# Side-chain swaps in a minibinder against a Eubacteriales response regulator

The binder covered a largely helical surface of a response regulator transcription factor from Eubacteriales, together with neighbouring strands and a loop bearing a tryptophan. All structures and effects on binding described here were predicted by computer, and none was measured in a laboratory.

Target sequence: MKAHIGIHARLGQREQGSRQEECLAFGDLKIYPKAYRVFLKDKEIALANREFELLLFLASNPNIVFSKETLFERIWGMDALGDSATVMAHVNRIREKLKDPSDDREYIQTVWGAGYRFCAE

Starting binder, 87 residues: SIIIFKLKNKPEKIKGKYLDGDIYYYYVLMSYDKDTGIFTVTMTFVDKNGNTSSYTEKVEVPEEQVDEALDWYLDELGVSREDVEVQ

Modelled complex:
């Protein structure tokens, strides 16, 4: 899979009466960038807009560590008010929403001393 | 055994920024479990109505690097080392 938009669907496959959408897929997690929708084991996970954007950015750049400062600038912009606690809160809100009692996989990893990384595996 | 790093005083409200609503302030509790090697950071966010939300982050840290990890988190959160006591 490429780090950005990945094509998950098989050639020629289309859903009945709807357009095929590009998605990023990581095991049970599926992210649809254009629809702003996320599914875990086929259940939709409700994310706030900034939570979705942060998840999408990390998942689009898997296995790359980003500092909290960089993530803040990329997601909130250079003119926004905020800090590293803003990023930490959003990461941990995403983690809580992606918890699955039957699976202890962590999609976003903390690399202390450096920042956050999306684990593609 | 567990080492606890807590604020000596009630925080003079470490103001968070707007995320999707008003966060009025937050405070932190950090700890290290020598038996598991897990460093834990718990942030508690308080809105203007007094409602709280807590989030916990955990990382593996070798015991000899606990002070470095503590300093990193304190710096990221804008908390001075002098405001922290060890228990």

In the starting model, the binder's strands 3 to 5 lay against target residues A85 to R95, while its helix 1 met target W112 and M88. Each variant was compared with the parent sequence, meaning the best design up to that point.

## 1. L19V and V41I

Where L19V and V41I were made, the binder's predicted affinity was preserved. Binder L19, in a loop, had rested against target H90 and R93, whereas the shorter valine only grazed target T86 and H90. On strand 4, valine and isoleucine at position 41 both skimmed target M88. The leucine's contacts appeared dispensable, and the parent sequence was retained.

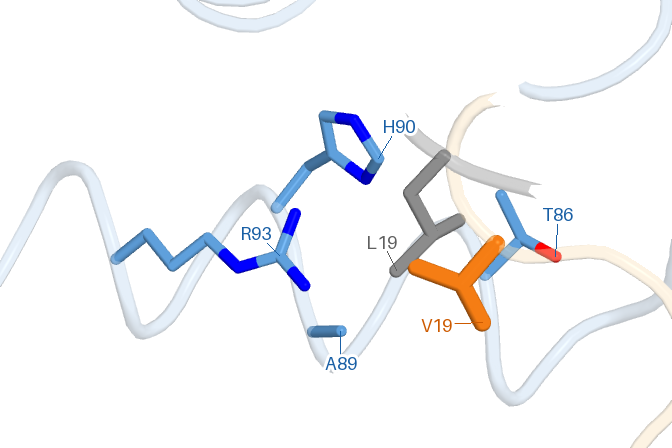
L19V beside target T86, A89, H90 and R93, with the old side chain gray, the new one orange and target residues blue. These views use one predicted model apiece and draw its polar contacts as dashes; the description keeps to bonds found in a majority of the models.

## 2. Y55W and A69D

Carrying Y55W and A69D, the binder was predicted to attach far less firmly, and both swaps were dropped. Binder Y55, on strand 5, had lain against target N92 and hydrogen-bonded to R93, while binder A69, in helix 1, touched target W112. The variant could not be placed reliably. A carboxylate pressed against the target's indole may have been costly, although the larger ring at position 55 could also have interfered.

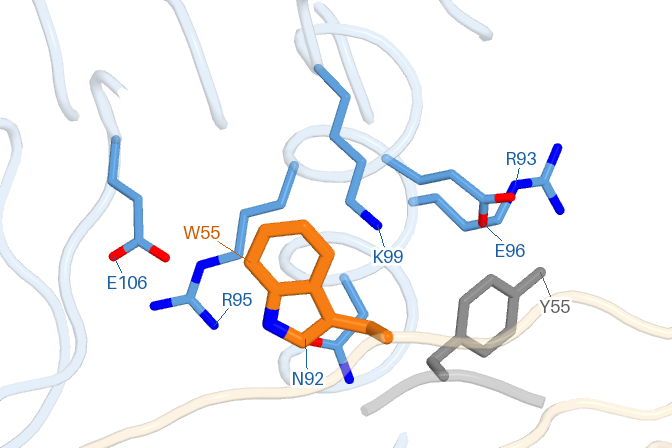
Y55W with target N92, R93, R95 and E96.

## 3. L19M and E68K

L19M and E68K left the modelled interaction undisturbed, and neither was adopted. Methionine at binder position 19 met target T86 in place of H90 and R93. In helix 1, lysine leaned on target W112 as glutamate had, suggesting that this contact depended little on charge.

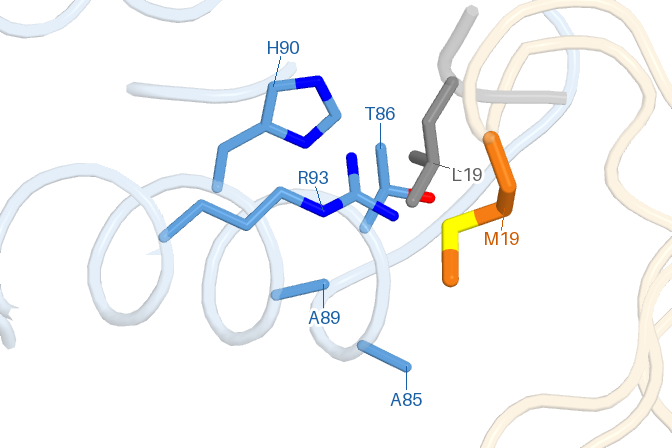
L19M near target T86, H90 and R93.

## 4. P11D and Q65E

Where P11D and Q65E were made, predicted affinity climbed, and this variant became the parent sequence. Binder loop position 11 had no stable target contact in either form, and position 65 in helix 1 stayed against target W112. Elsewhere, binder K17 gained a salt bridge to target D83 and binder Y18 a backbone hydrogen bond to target T86, while binder E60 lost its backbone bond to target W112. The benefit may have been indirect and could not be assigned to either swap.

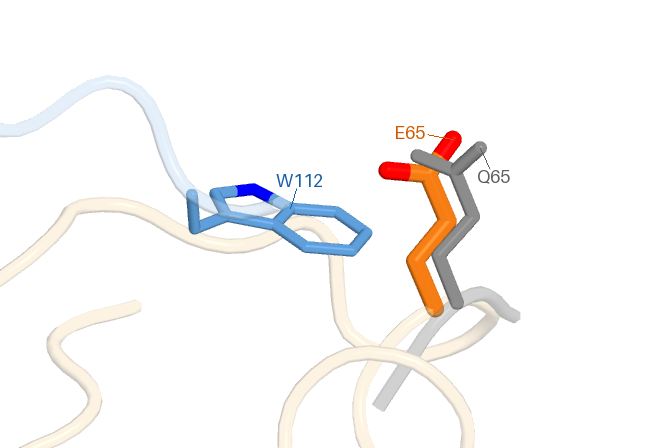
Q65E next to target W112.

## 5. E57D and D75S

Carrying E57D and D75S, the binder was expected to attach more firmly, and both swaps entered the parent sequence. On strand 5, binder E57 had formed a salt bridge with target R95 and hydrogen bonds to N92, T110 and Y116. The shorter aspartate kept the links to R95 and T110. Position 75 in helix 1, previously without a steady partner, gained backbone hydrogen bonds to target K68 and S84.

The binder also shifted, bringing its I23, Y26 and F45 against target R93, A89 and N92, respectively, and giving up the salt bridge from its K17. The new seating may explain the gain, but neither swap was tested alone.

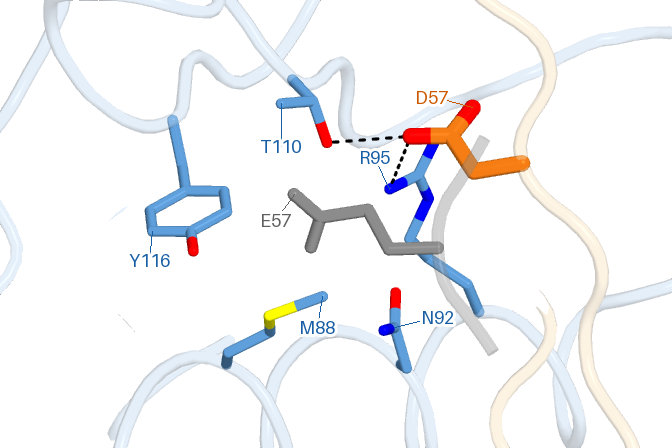
E57D among target N92, R95, T110 and Y116.

## 6. K17R and S54H

Due to K17R and S54H, the computed interaction was severely undermined, and the pair was discarded. Binder position 17, on strand 2, still only brushed target D83. Position 54, on strand 5, exchanged a glancing contact with target E96 for a backbone hydrogen bond to N92. Binder I23 lost its contact with target R93, and binder Y26 and M43 lost theirs with target A89. This loosening may have outweighed the new bond.

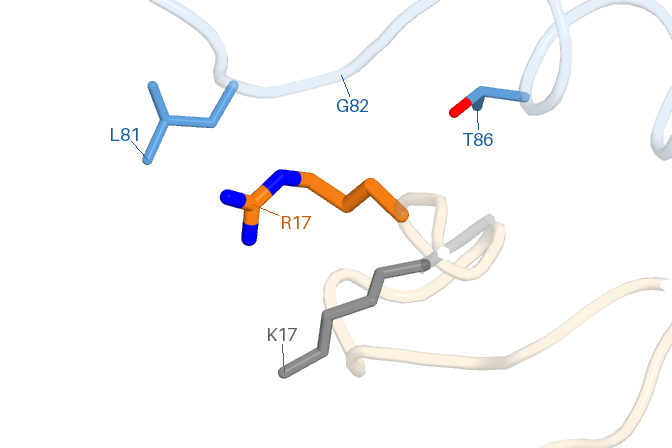
K17R near target L81, G82 and T86, with the old binder laid onto the new pose.

## 7. F45Q and V59L

Where F45Q and V59L were made, modelled affinity held steady, and the parent sequence stood. Binder F45, on strand 4, had covered target A89, N92 and R93. Glutamine still lay against A89 and R93 and hydrogen-bonded to both, reaching A89 at its backbone, which perhaps compensated for the missing ring. On strand 5, the swap to leucine moved position 59 from target W112 to T110.

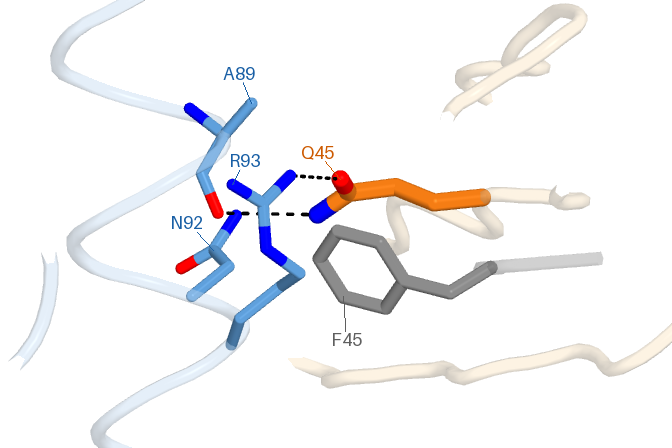
F45Q facing target A89, N92 and R93.

## 8. F45Y and Y55E

Carrying F45Y and Y55E, the binder was predicted to hold the target much less firmly, so neither swap was kept. Binder Y55 had spanned target N92, R95, E96 and K99, with hydrogen bonds to R95 and E106, but glutamate retained only N92. Tyrosine at binder position 45 retained only target A89. Repulsion between the new carboxylate and target E96 and E106 was a plausible cause, though the added hydroxyl at position 45 may have contributed.

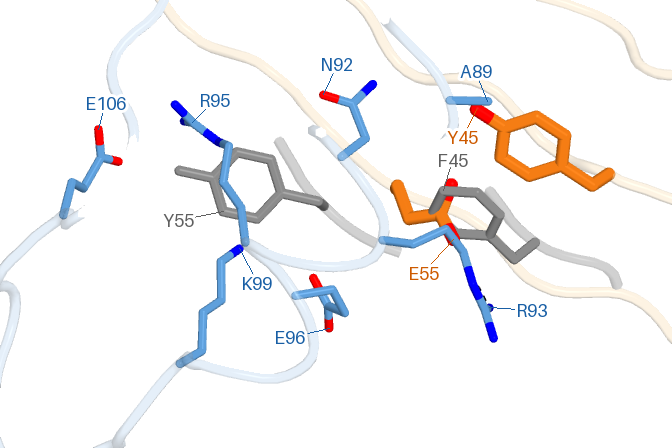
Y55E and F45Y with target A89, N92, R95, E96 and E106.

## 9. D57E and L77V

Due to D57E and L77V, the predicted interaction was undermined, and the variant was set aside. The restored binder glutamate recovered hydrogen bonds to target N92 and Y116, but valine in helix 1 scarcely reached target M88, on which binder L77 had rested. The binder shifted and lost contacts through its I23, Y26 and M43. Either the longer acid or the shorter hydrophobic side chain could have unsettled the fit.

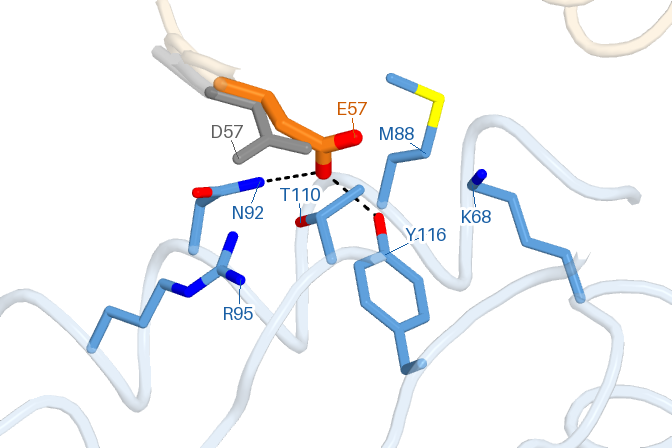
D57E near target N92, R95, T110 and Y116, with the old binder superposed on the new pose.

## 10. Y18F and E76N

With Y18F and E76N in place, computed affinity was preserved, and the parent sequence was unchanged. Without its hydroxyl, binder loop residue 18 lost a hydrogen bond to target E51 and contact with R93, but stayed on A89 and H90. In helix 1, asparagine gave up the hydrogen bond to target Y116, kept K68, and added contact with M88 and a backbone-to-backbone bond with A85. These gains and losses may have balanced.

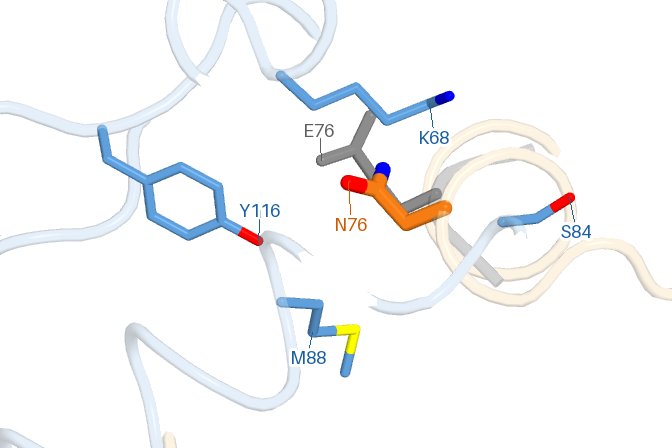
E76N among target K68, S84, M88 and Y116.

## 11. E60M and W72H

Carrying E60M and W72H, the binder was expected to attach far less firmly, and the swaps were rejected. Binder E60, on strand 5, had only grazed target W112, whereas binder W72, in helix 1, had spread across target T110, W112, G113 and G115. No dependable arrangement emerged for the variant. Replacing the broad indole with a smaller, more polar ring seemed the likelier cause, although it was not isolated.

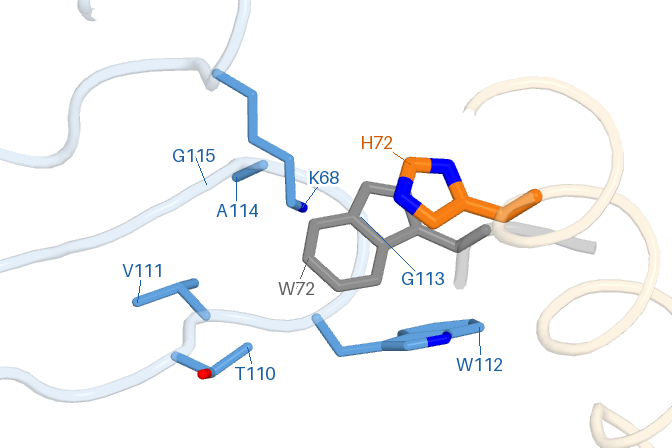
W72H beside target T110, W112, G113 and G115.

## 12. D20E and Y26M

After D20E and Y26M, the modelled interaction was undisturbed, and neither was carried forward. Glutamate at binder loop position 20 kept the contact with target A48 and the hydrogen bond to H90, and also reached R50. On strand 3, methionine held target A89 but lost A85, suggesting that position 26 did not require a ring.

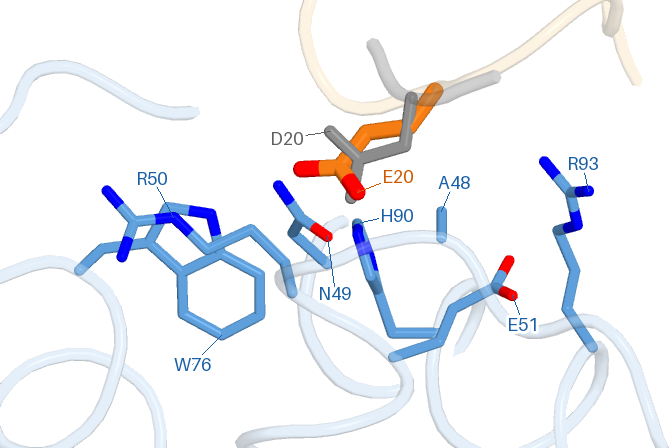
D20E with target A48, R50 and H90.

## 13. G21Y and L77K

Where G21Y and L77K were made, predicted affinity fell sharply, and the parent sequence was kept. Binder G21, in a loop, had lightly touched target A48, and binder L77 had sat on target M88. Neither replacement found a steady partner, and the binder shifted. Lysine was probably a poor match for the nonpolar methionine, but losing glycine may also have strained the loop.

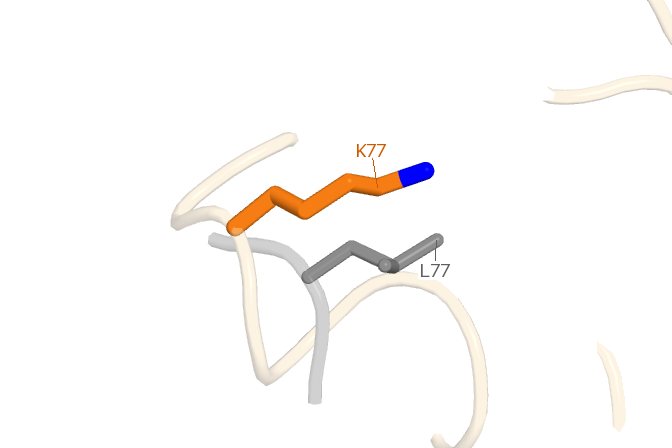
L77K with the old binder laid onto the new pose and no target residue close enough to be drawn.

## 14. Y55S and E68A

Carrying Y55S and E68A, the binder was predicted to attach with about equal firmness, and the variant was not adopted. Serine at binder position 55 hydrogen-bonded to target N92 and touched E96, while alanine at position 68 still met target W112. Tolerance of a small, neutral residue at 55 suggested that losing the ring did not by itself explain the outcome of variant 8.

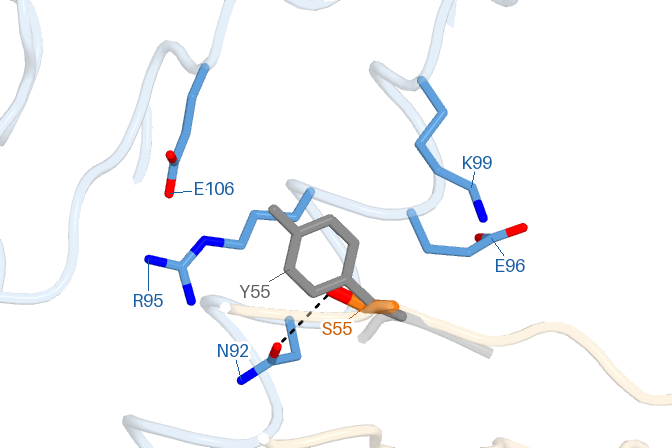
Y55S near target N92, R95, E96 and E106.

## 15. F45V and E68L

F45V and E68L left the computed interaction essentially undisturbed, so the parent sequence remained. Valine at binder position 45 kept only target R93, and leucine at 68 lay against target W112. Binder S53 and Y55 lost hydrogen bonds to target R93 and R95, respectively, while binder W72 gained target A114. The contacts did not make clear why the losses cost so little.

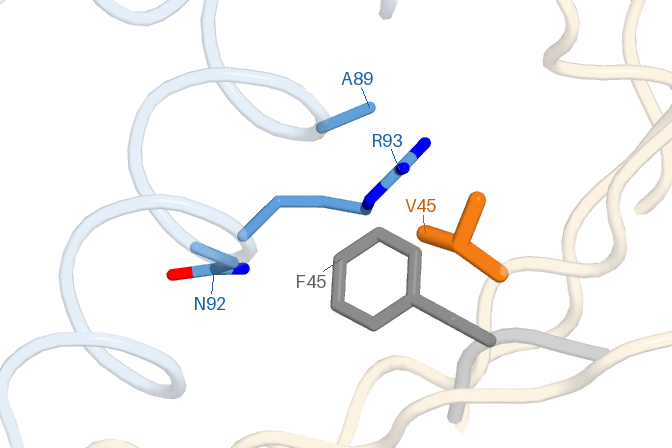
F45V opposite target A89, N92 and R93.

## 16. K17R and L77K

Where K17R and L77K were made, modelled affinity dropped steeply, and both were discarded. The binder's arginine touched target G82 and formed a backbone hydrogen bond to T86, but the swap at position 77 again removed the contact with target M88. The binder shifted, separating its Y26 and M43 from target A89 and its F45 from target R93. Each swap had already appeared in a variant predicted to be much weaker, so either could have been responsible.

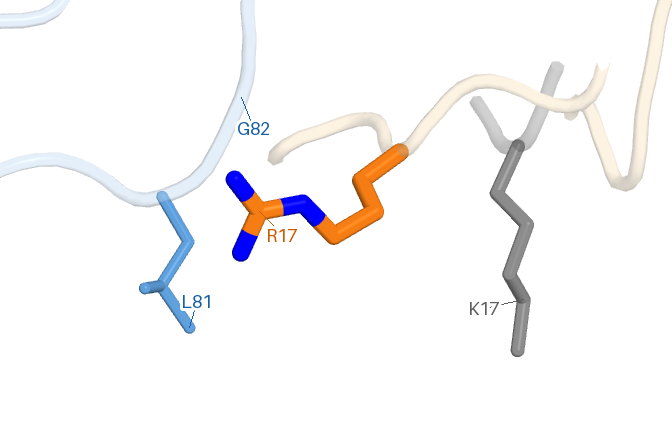
K17R near target L81 and G82, with the old binder superposed on the new pose.

## The resulting design and the target's preferences

The best design was variant 5, which carried P11D, Q65E, E57D and D75S. It was predicted to bind far better than the starting binder, and its interface was modelled with confidence.

Final binder: SIIIFKLKNKDEKIKGKYLDGDIYYYYVLMSYDKDTGIFTVTMTFVDKNGNTSSYTDKVEVPEEEVDEALDWYLSELGVSREDVEVQ

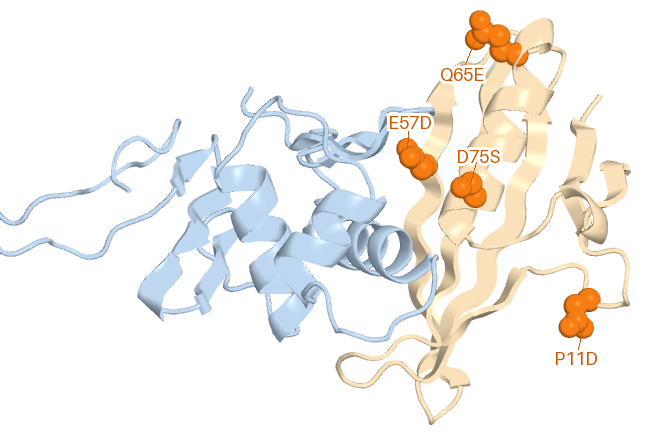
The whole final complex, with the target pale blue, the binder pale orange and side chains that differ from the start as orange spheres.

The predictions favored a binder that covered two nonpolar features of the target. Target W112 and its neighbours were met by the broad ring of binder W72, supported by V59, V61, A69 and Y73. Target M88 was met by binder L77, M43 and Y73. Beside these, an acid at binder position 57 paired with target R95. The preferred combination had aspartate there and serine at 75, on a background with acids at 11 and 65.

Binder Y18, D20, I23, Y26, F45 and Y55 lined the target helix around A89 to E96, and several of these positions allowed alternatives. Predicted binding was maintained with phenylalanine at 18, glutamate at 20, methionine at 26, glutamine or valine at 45, and serine at 55. Position 68 accepted charged, small and hydrophobic side chains alike.

Because swaps came in pairs, individual liabilities remained inferences. The predictions argued chiefly against shortening or charging binder L77, shrinking W72, and placing an acid at 55 or 69, and they also cast doubt on arginine at 17. Overall, they favored keeping the nonpolar contacts seated over adding hydrogen bonds at their expense.